Biochemist: The target is the quinol monooxygenase YgiN from Mucilaginibacter: MNSKIKLIANIDILPGFEEEVKNAMVAMAMETRKETGCELFLVNTREDSPQMIVNYEVYQNQEAFELHKTYAYAATFFDYVKGKIKDDKIEVVYLTGLSS

The starting design is an antibody Fv: VH: EVQLQQSGPELVQPGASVKISCKTSGYLFTYFATHWVKQSHGKSLEWIGGIVPVIDKISYKQSFKDKATLTVDKSSSTAYMELNSLTSEDSAVYYCATQTFDYWGQGTLVTVSA VL: DILLTQSPAILSVSPGERVSFSCRASQSVRNVLHWFQQRINGSPRLLIEYASNLASGIPSRFSGSGSGTDFTLTINSVESEDIADYYCQQSKGYTATFGSGTKLEIK

Co-folded model of the target and the binder:
Amino acid sequence: MNSKIKLIANIDILPGFEEEVKNAMVAMAMETRKETGCELFLVNTREDSPQMIVNYEVYQNQEAFELHKTYAYAATFFDYVKGKIKDDKIEVVYLTGLSS
Amino acid sequence: EVQLQQSGPELVQPGASVKISCKTSGYLFTYFATHWVKQSHGKSLEWIGGIVPVIDKISYKQSFKDKATLTVDKSSSTAYMELNSLTSEDSAVYYCATQTFDYWGQGTLVTVSA
Amino acid sequence: DILLTQSPAILSVSPGERVSFSCRASQSVRNVLHWFQQRINGSPRLLIEYASNLASGIPSRFSGSGSGTDFTLTINSVESEDIADYYCQQSKGYTATFGSGTKLEIK
């Protein structure tokens, strides 16, 4: 039985690029929600740090998450945000579910 | 509603060039790829290439690298494909399509006369 | 380059029969394989995405299966409106490839 992959993705947007990166993330999310292996893809910013995007994402398994990263719209997001986010890095924090 | 409207049929002489347009609406044109597909009469679909405007990414099937040139006009949400050095082998219907191929243009007939 | 081989080239069946279309990839495409219908004089229409997901507005008699290199499109009970050419297609990164196609004829 494969465990679901639950994660938080954090993106710290550099000054001057907030609208560009947010718009790109919303566009990417629209396609991601259509993936069979994507169960949830919620895009948010922190209220106390509006330049920080925080996604909550759930995938059926590790293979589904790896496949997500290979689609053109996901690759396009990564290429587009280079130089526009801190350290060119999307921080992924894996989560363990506490409720059933 | 997503729509892709292609330019009308072209009758051209061998050796000439032709430029086909694909005007789009109803989606974020600049973020997503526009693909081009060739179909000779009675034959299968053949992917030519695709262009992603926001990152200036253009990809071609190797056999079309010297035949087709893909461009966009972001302000009009219009994609273009130019075919050069036309021969009878280029006579076909040409389609544009969205990134996931869920929407297609109506097709543009190109006829290369003898 | 990934090559998609469809077989057979022509399927001829009676209305109401179950029919299956085969598509084989030269290397694994995982589940990133899609199916299209093209009726005479029409643009291609997406039927199945990601091997098994029915596209919007497509009748439930259509289904898809497979992963890796071997994929199948199935029509459980063929109707006269299903007379068309059927193509498989894969996308990898920014590129795409179509299969050679299978023509469905109804007796």
């Amino acid at each position: 039985m494969n465990s679901k992959i639950k994660l938080i993705a954090n993106i710290d947007i550099l000054p001057g690029f907030e609208e560009e990166v947010k718009n790109a993330m919303v566009a990417m999310a629209m396609e991601t929600r259509k993936e069979t292996g994507c169960e949830l893809f919620l895009v948010n910013t922190r209220e106390d740090s509006p330049q920080m995007i925080v996604n909550y994402e759930v995938y059926q398994n590790q293979e589904a998450f790896e496949l997500h990263k290979t689609y053109a719209y996901a690759a396009t997001f990564f290429d587009y945000v280079k130089g526009k986010i801190k350290d060119d890095k999307i921080e992924v924090v894996y989560l363990t579910g506490l409720s059933s | 509603e997503v729509q892709l409207q292609q330019s009308g049929p072209e009758l051209v002489q061998p050796g000439a060039s032709v430029k086909i347009s694909c005007k789009t609406s109803g989606y974020l044109f600049t973020y997503f790829a526009t693909h081009w597909v060739k179909q000779s009469h009675g034959k299968s679909l053949e992917w030519i290439g695709g262009i992603v405007p926001v990152i200036d990414k253009i990809s071609y099937k190797q056999s079309f690298k010297d035949k087709a040139t893909l461009t966009v006009d972001k302000s009009s949400s219009t994609a273009y494909m130019e075919l050069n050095s036309l021969t009878s082998e280029d006579s076909a219907v040409y389609y544009c399509a969205t990134q996931t191929f869920d929407y297609w243009g109506q097709g543009t007939l190109v006829t290369v006369s003898a | 380059d990934i090559l998609l081989t469809q077989s057979p080239a022509i399927l001829s069946v009676s209305p109401g029969e179950r029919v299956s279309f085969s598509c084989r990839a030269s290397q694994s495409v995982r589940n990133v394989l899609h199916w299209f219908q093209q009726r005479i004089n029409g643009s291609p229409r997406l039927l199945i995405e990601y091997a098994s997901n029915l596209a919007s507005g497509i009748p439930s008699r259509f289904s898809g299966s497979g992963s890796g290199t071997d994929f199948t499109l199935t029509i459980n009970s063929v109707e006269s409106e299903d007379i068309a050419d059927y193509y498989c297609q894969q996308s990898k990164g920014y590129t795409a490839t179509f299969g050679s196609g299978t023509k469905l004829e109804i007796k």

What does the site look like?

Structural biologist: It is mostly helical. Target Ala24, Ala27, Met28, Tyr73, Phe77 and Tyr80 offer a largely nonpolar surface, while Glu31, Lys34, Glu35 and Thr36 form a polar stretch. All structures and outcomes here are computed, not measured. Numbering is sequential along each chain, and antibody residues are always marked heavy or light. The starting design has no reliable pose.

Biochemist: Is binding tighter or looser after light G93H?

Structural biologist: Looser, by prediction. This puts an imidazole ring on a flexible CDR-L3 position, but neither version can be placed reliably, so contacts offer no explanation. The starting sequence remains the working design.

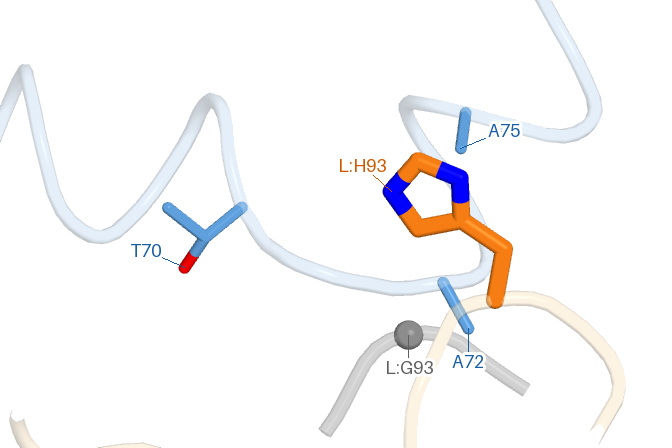
Light G93H near target Thr70, Ala72 and Ala75, with the old side chain gray, the new one orange and target residues blue. Only one of the repeated predictions is pictured each time, with dashes for its possible hydrogen bonds; only those that persist from model to model count as bonds in the text.

Biochemist: What is expected of heavy Y31F, D56G and I58T together?

Structural biologist: Binding is likely impaired, and the changes are dropped. CDR-H1 loses a hydroxyl, while CDR-H2 loses a charge and some hydrophobic bulk. The pose remains uncertain, as does the cause.

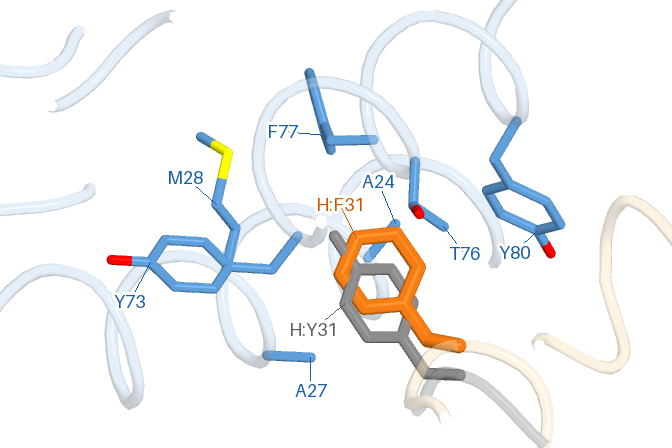
Heavy Y31F near target Ala24, Met28, Tyr73 and Phe77.

Biochemist: Does binding hold up with light N31D?

Structural biologist: Yes, and it is predicted to improve. Swapping an amide for a carboxylate in CDR-L1 gives a defined pose, with light Asp31 hydrogen-bonded to target Thr36. A stronger acceptor may help settle this loop. The change enters the working design.

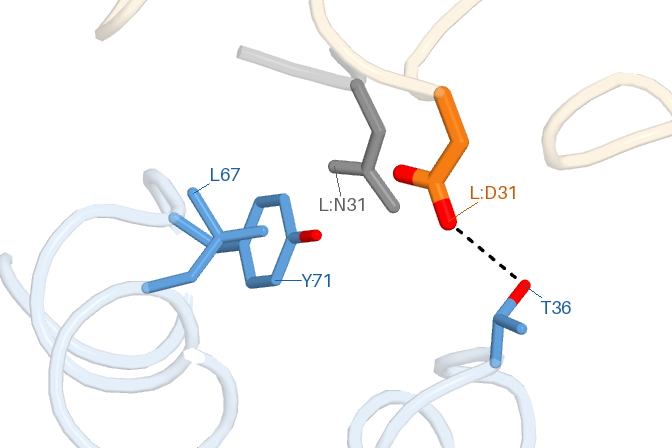
Light N31D near target Thr36, Leu67 and Tyr71.

Biochemist: Tighter or looser after heavy Y31F and F32Y with light N53K?

Structural biologist: Much looser in the model, so none is kept. In the working design, heavy Tyr31 lies among target Ala24, Ala27, Tyr73, Thr76 and Phe77, hydrogen-bonding to the backbone of Tyr73 and Phe77. Heavy Phe32 rests against Ala27 and Glu31, and light Asn53 in CDR-L2 grazes Lys34 and Thr36. The variant loses its defined pose, and no single change can be blamed.

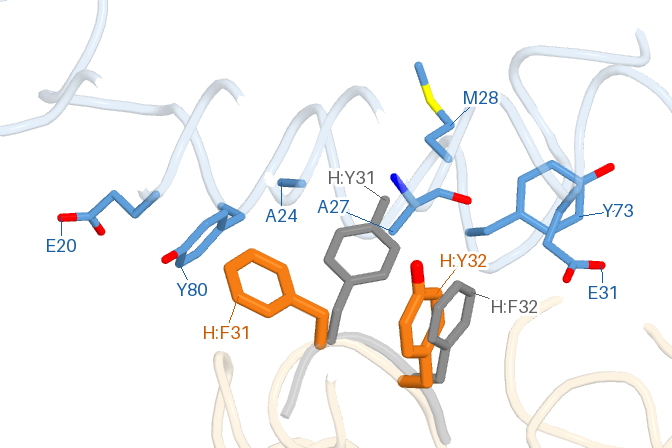
Heavy Y31F and F32Y laid onto the earlier pose, near target Ala24, Ala27, Glu31 and Tyr73.

Biochemist: How should heavy Y31F and Q99E with light E49L compare with the working design?

Structural biologist: Predicted binding is greatly improved, and all three carry forward. Heavy Phe31 gives up the hydrogen bonds and trades target Ala27 for Met28, while heavy Phe32 gains Tyr73. In CDR-H3, where glutamine only brushed the target, heavy Glu99 meets Ala72 and hydrogen-bonds to the Tyr73 backbone. Light Leu49, a framework residue, lies against Lys34, which the glutamate hardly reached; lysine's hydrocarbon stem can suit a nonpolar partner. Closer packing plausibly helps, but the credit belongs to the set.

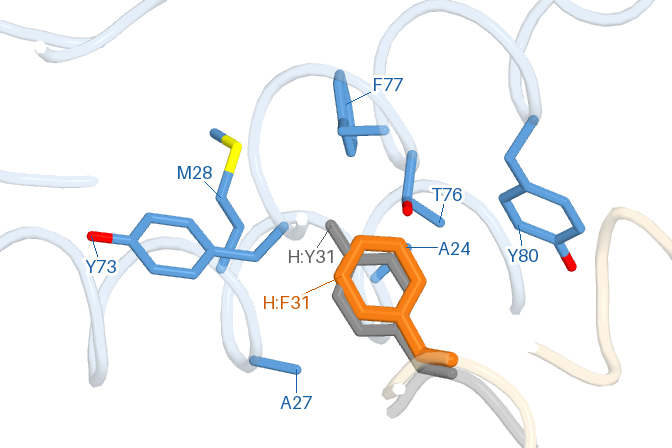
Heavy Y31F among target Ala24, Met28, Tyr73, Thr76 and Phe77.

Biochemist: Does binding survive heavy F32W intact?

Structural biologist: No, it is predicted to weaken sharply. The phenyl ring touches target Ala27, Glu31 and Tyr73, whereas the indole meets Met30 instead. Heavy Phe31 also loses Met28 and Tyr73, and new hydrogen bonds elsewhere do not compensate. This lone change suggests that the larger ring unseats its neighbours, so phenylalanine stays.

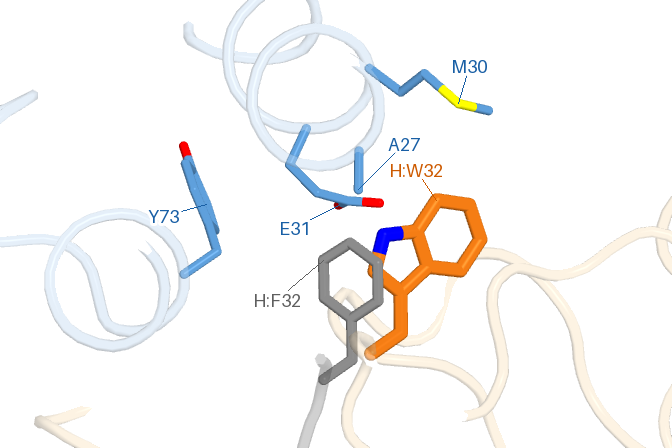
Heavy F32W near target Ala27, Met30, Glu31 and Tyr73.

Biochemist: Tighter or looser with heavy L28R plus light V32E and Y50F?

Structural biologist: Far looser, as modelled, and the step is discarded. Beforehand, heavy Leu28 touches target Ala27, light Val32 touches Tyr71, and light Tyr50 spans Lys34, Glu35 and Tyr71. Afterwards there is no dependable pose. Putting charges at two nonpolar contacts may be costly, though the missing hydroxyl could matter too.

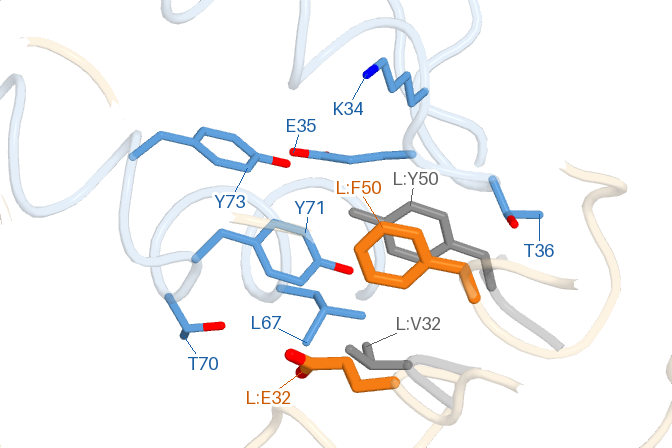
Light Y50F and V32E laid onto the earlier pose, near target Lys34, Glu35, Tyr71 and Tyr73.

Biochemist: What is the expected outcome of heavy D102G with light N53H and Y94F?

Structural biologist: Binding is likely much impaired, so the working design stands. Glycine removes the salt bridge from heavy Asp102 to target Lys34, along with a possible repulsion from Glu31. Light His53 touches Thr36 without the asparagine's hydrogen bond. Light Phe94 in CDR-L3 retains Ala72 and Ala75 but loses the tyrosine's bonds to the side chain and backbone of Thr76. These polar losses probably add up.

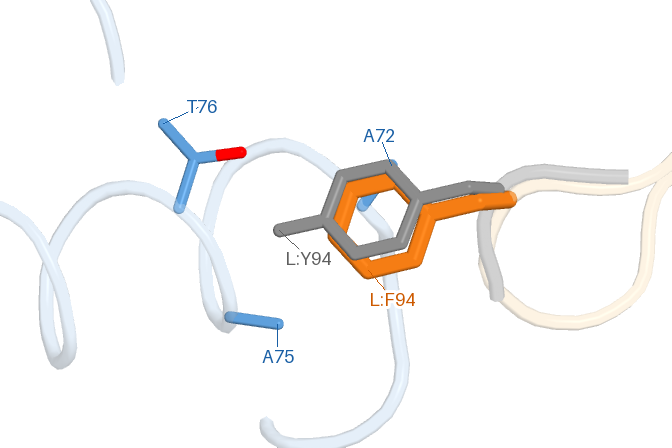
Light Y94F beside target Ala72, Ala75 and Thr76.

Biochemist: Does binding withstand light R30W, G93N and Y94F?

Structural biologist: No, computed binding falls steeply, and these are left behind. Light Trp30 lies against target Leu67 and Thr70 but forfeits the arginine's salt bridge to Glu63. Light Asn93 makes no lasting contact where glycine skimmed the surface. Light Phe94 again lacks the bonds to Thr76, which hints that the hydroxyl matters without isolating its effect.

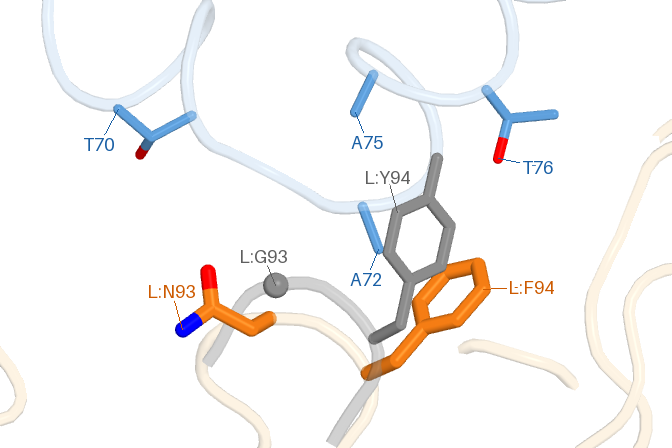
Light Y94F and G93N near target Thr70, Ala72, Ala75 and Thr76.

Biochemist: Tighter or looser after heavy E99M with light R30K and V32E?

Structural biologist: The prediction is much looser, so nothing carries over. Heavy Met99 touches target Tyr73 but loses the glutamate's backbone hydrogen bond and Ala72 contact. Light Lys30 gives up the Glu63 salt bridge and bonds to Thr70, while light Glu32 keeps the valine's Tyr71 contact but brings a charge to it. Heavy Phe31 also slips off Met28 and Tyr73, so the damage may be spread out.

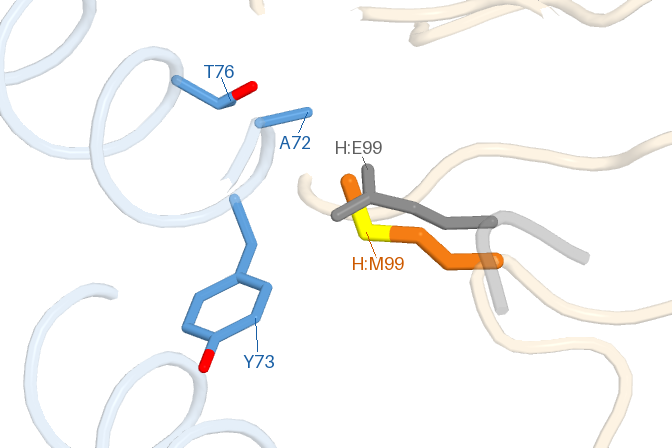
Heavy E99M beside target Ala72, Tyr73 and Thr76.

Biochemist: How are light R30K, D31G and N53K expected to fare?

Structural biologist: Binding is likely improved, and all three join the working design. Light Lys53 replaces a hydrogen bond to target Thr36 with one to the Lys34 backbone and lies along both residues; light Tyr50 gains Thr36 as well. Meanwhile light Gly31 loses the aspartate's bond to Thr36, and light Lys30 keeps Leu67 without the Glu63 salt bridge. A closer CDR-L2 fit may outweigh those losses.

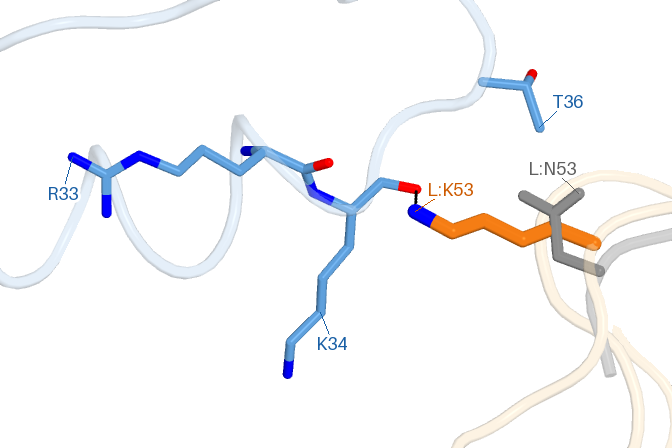
Light N53K near target Arg33, Lys34 and Thr36.

Biochemist: Does binding survive heavy F31L and I55Y with light Y50R?

Structural biologist: No, it weakens greatly in the model, and the step is rejected. It replaces three well-connected residues: heavy Phe31 in the nonpolar patch, heavy Ile55 against target Thr76, Asp79 and Tyr80, and light Tyr50, which hydrogen-bonds to Tyr73. The variant cannot be placed with confidence, so their separate costs are unknown.

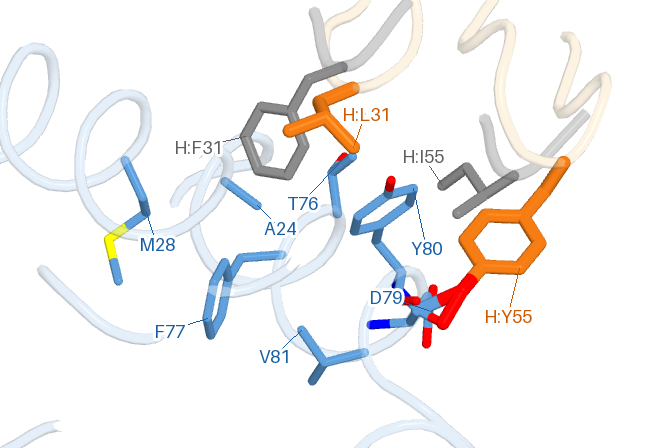
Heavy F31L and I55Y near target Met28, Thr76, Phe77, Asp79 and Tyr80.

Biochemist: Tighter or looser after heavy F32R, V54G and D102K?

Structural biologist: Much looser, by prediction, and none is retained. No clear pose emerges. The changes remove the ring of heavy Phe32 and the heavy Val54 side chain that touches target Tyr80. Heavy Lys102 might suit Glu31, but it puts a positive charge where the salt bridge to Lys34 needs a negative one.

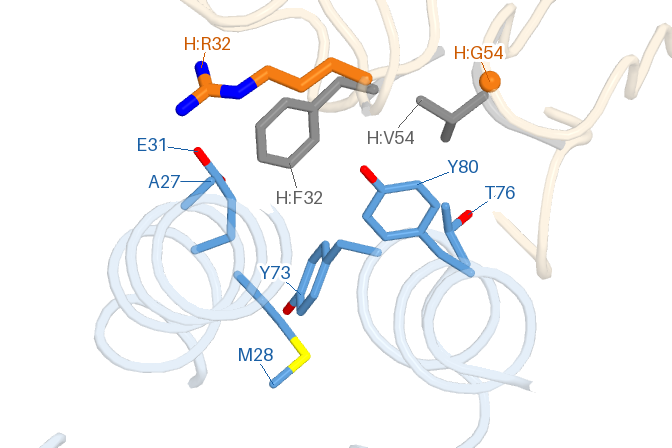
Heavy F32R and V54G laid onto the earlier pose, near target Ala27, Glu31, Tyr73 and Tyr80.

Biochemist: What should we expect from heavy E99W with light V32M and S52E?

Structural biologist: Binding is likely far weaker, leaving the working design unchanged. Heavy Trp99 adds a contact with target Thr76 but lacks the bond to the Tyr73 backbone. Light Met32 keeps Tyr71, and light Glu52 reaches Thr36 where serine had no stable partner. However, heavy Phe31 and Phe32 both lose Tyr73, and heavy Ile55 loses Tyr80, perhaps because the indole crowds the interface.

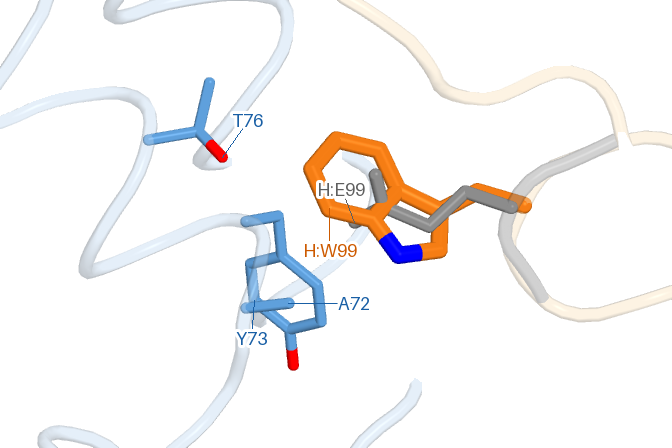
Heavy E99W beside target Ala72, Tyr73 and Thr76.

Biochemist: Does binding stay intact with heavy L28Q and F31I plus light Y94D?

Structural biologist: No, a large loss is predicted, and they are set aside. Heavy Gln28 still touches target Ala27, but heavy Ile31 misses Met28, Tyr73, Thr76 and Phe77, meeting Ala24, Ala27 and Tyr80. Light Asp94 loses the tyrosine's hold on Ala72 and Thr76, and heavy Glu99 loses its backbone bond. The shorter side chains probably cannot reach as the rings do.

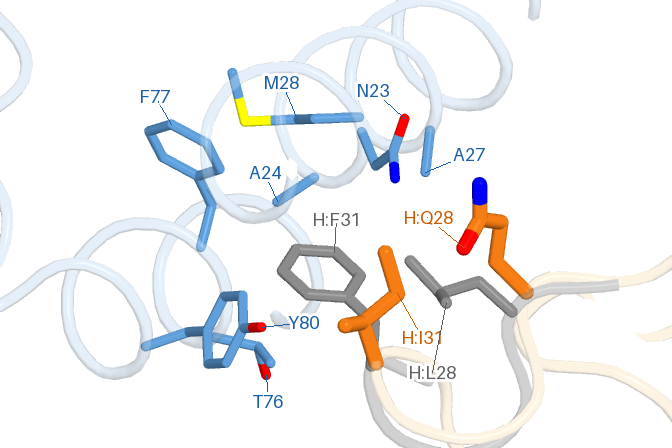
Heavy F31I and L28Q near target Ala24, Ala27, Met28, Phe77 and Tyr80.

Biochemist: Tighter or looser after heavy L28V with light Y50W and K53D?

Structural biologist: Looser, as computed, so these are not adopted. Heavy Val28 retains target Ala27. Light Trp50 keeps Tyr71 and gains Leu67, but leaves Lys34, Glu35 and Thr36 and loses the Tyr73 hydrogen bond. Light Asp53 touches only Thr36, and the heavy Asp102 salt bridge disappears. Letting go of Lys34 is a plausible cause.

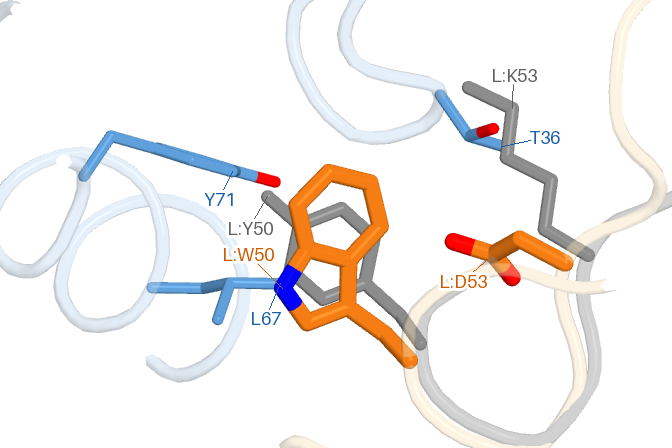
Light Y50W and K53D near target Thr36, Leu67 and Tyr71, with the old binder laid onto the new pose.

Biochemist: Which design comes out best overall?

Structural biologist: The one carrying heavy Y31F and Q99E with light R30K, N31G, E49L and N53K. It has a confidently modelled interface and far better predicted binding than the start: VH: EVQLQQSGPELVQPGASVKISCKTSGYLFTFFATHWVKQSHGKSLEWIGGIVPVIDKISYKQSFKDKATLTVDKSSSTAYMELNSLTSEDSAVYYCATETFDYWGQGTLVTVSA VL: DILLTQSPAILSVSPGERVSFSCRASQSVKGVLHWFQQRINGSPRLLILYASKLASGIPSRFSGSGSGTDFTLTINSVESEDIADYYCQQSKGYTATFGSGTKLEIK

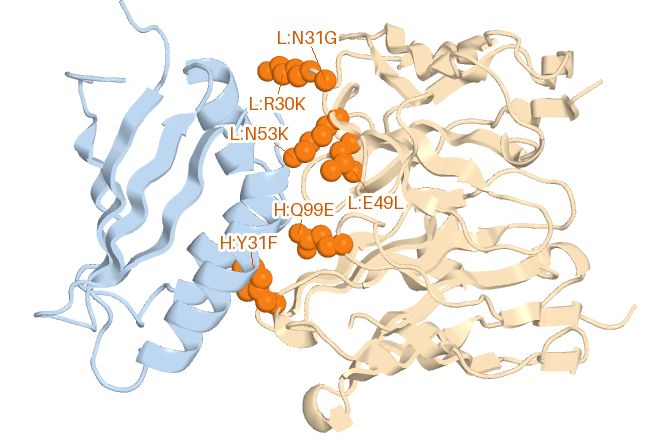
The whole final complex, with the target pale blue, the binder pale orange and side chains that differ from the start as orange spheres.

Biochemist: So what does this target want from a binder?

Structural biologist: The predictions favor phenyl rings at heavy 31 and 32 around target Tyr73, with aliphatic residues at heavy 54 and 55 against Tyr80 and a valine at light 32 against Tyr71. They also favor well-placed hydrogen bonds: heavy Glu99 to the Tyr73 backbone, light Tyr50 to Tyr73, and light Tyr94 to Thr76. Target Lys34 appears best held in several ways at once, through a salt bridge from heavy Asp102, packing from light Leu49 and Tyr50, and a backbone bond from light Lys53.

They argue against tryptophan at heavy 32 and, less directly, against bulk at heavy 99, charges at nonpolar contacts, and removing those light-chain tyrosine hydroxyls. Most of this is inferred from grouped changes, and context matters: heavy Y31F, light R30K and light N53K each appear in both losing and winning steps.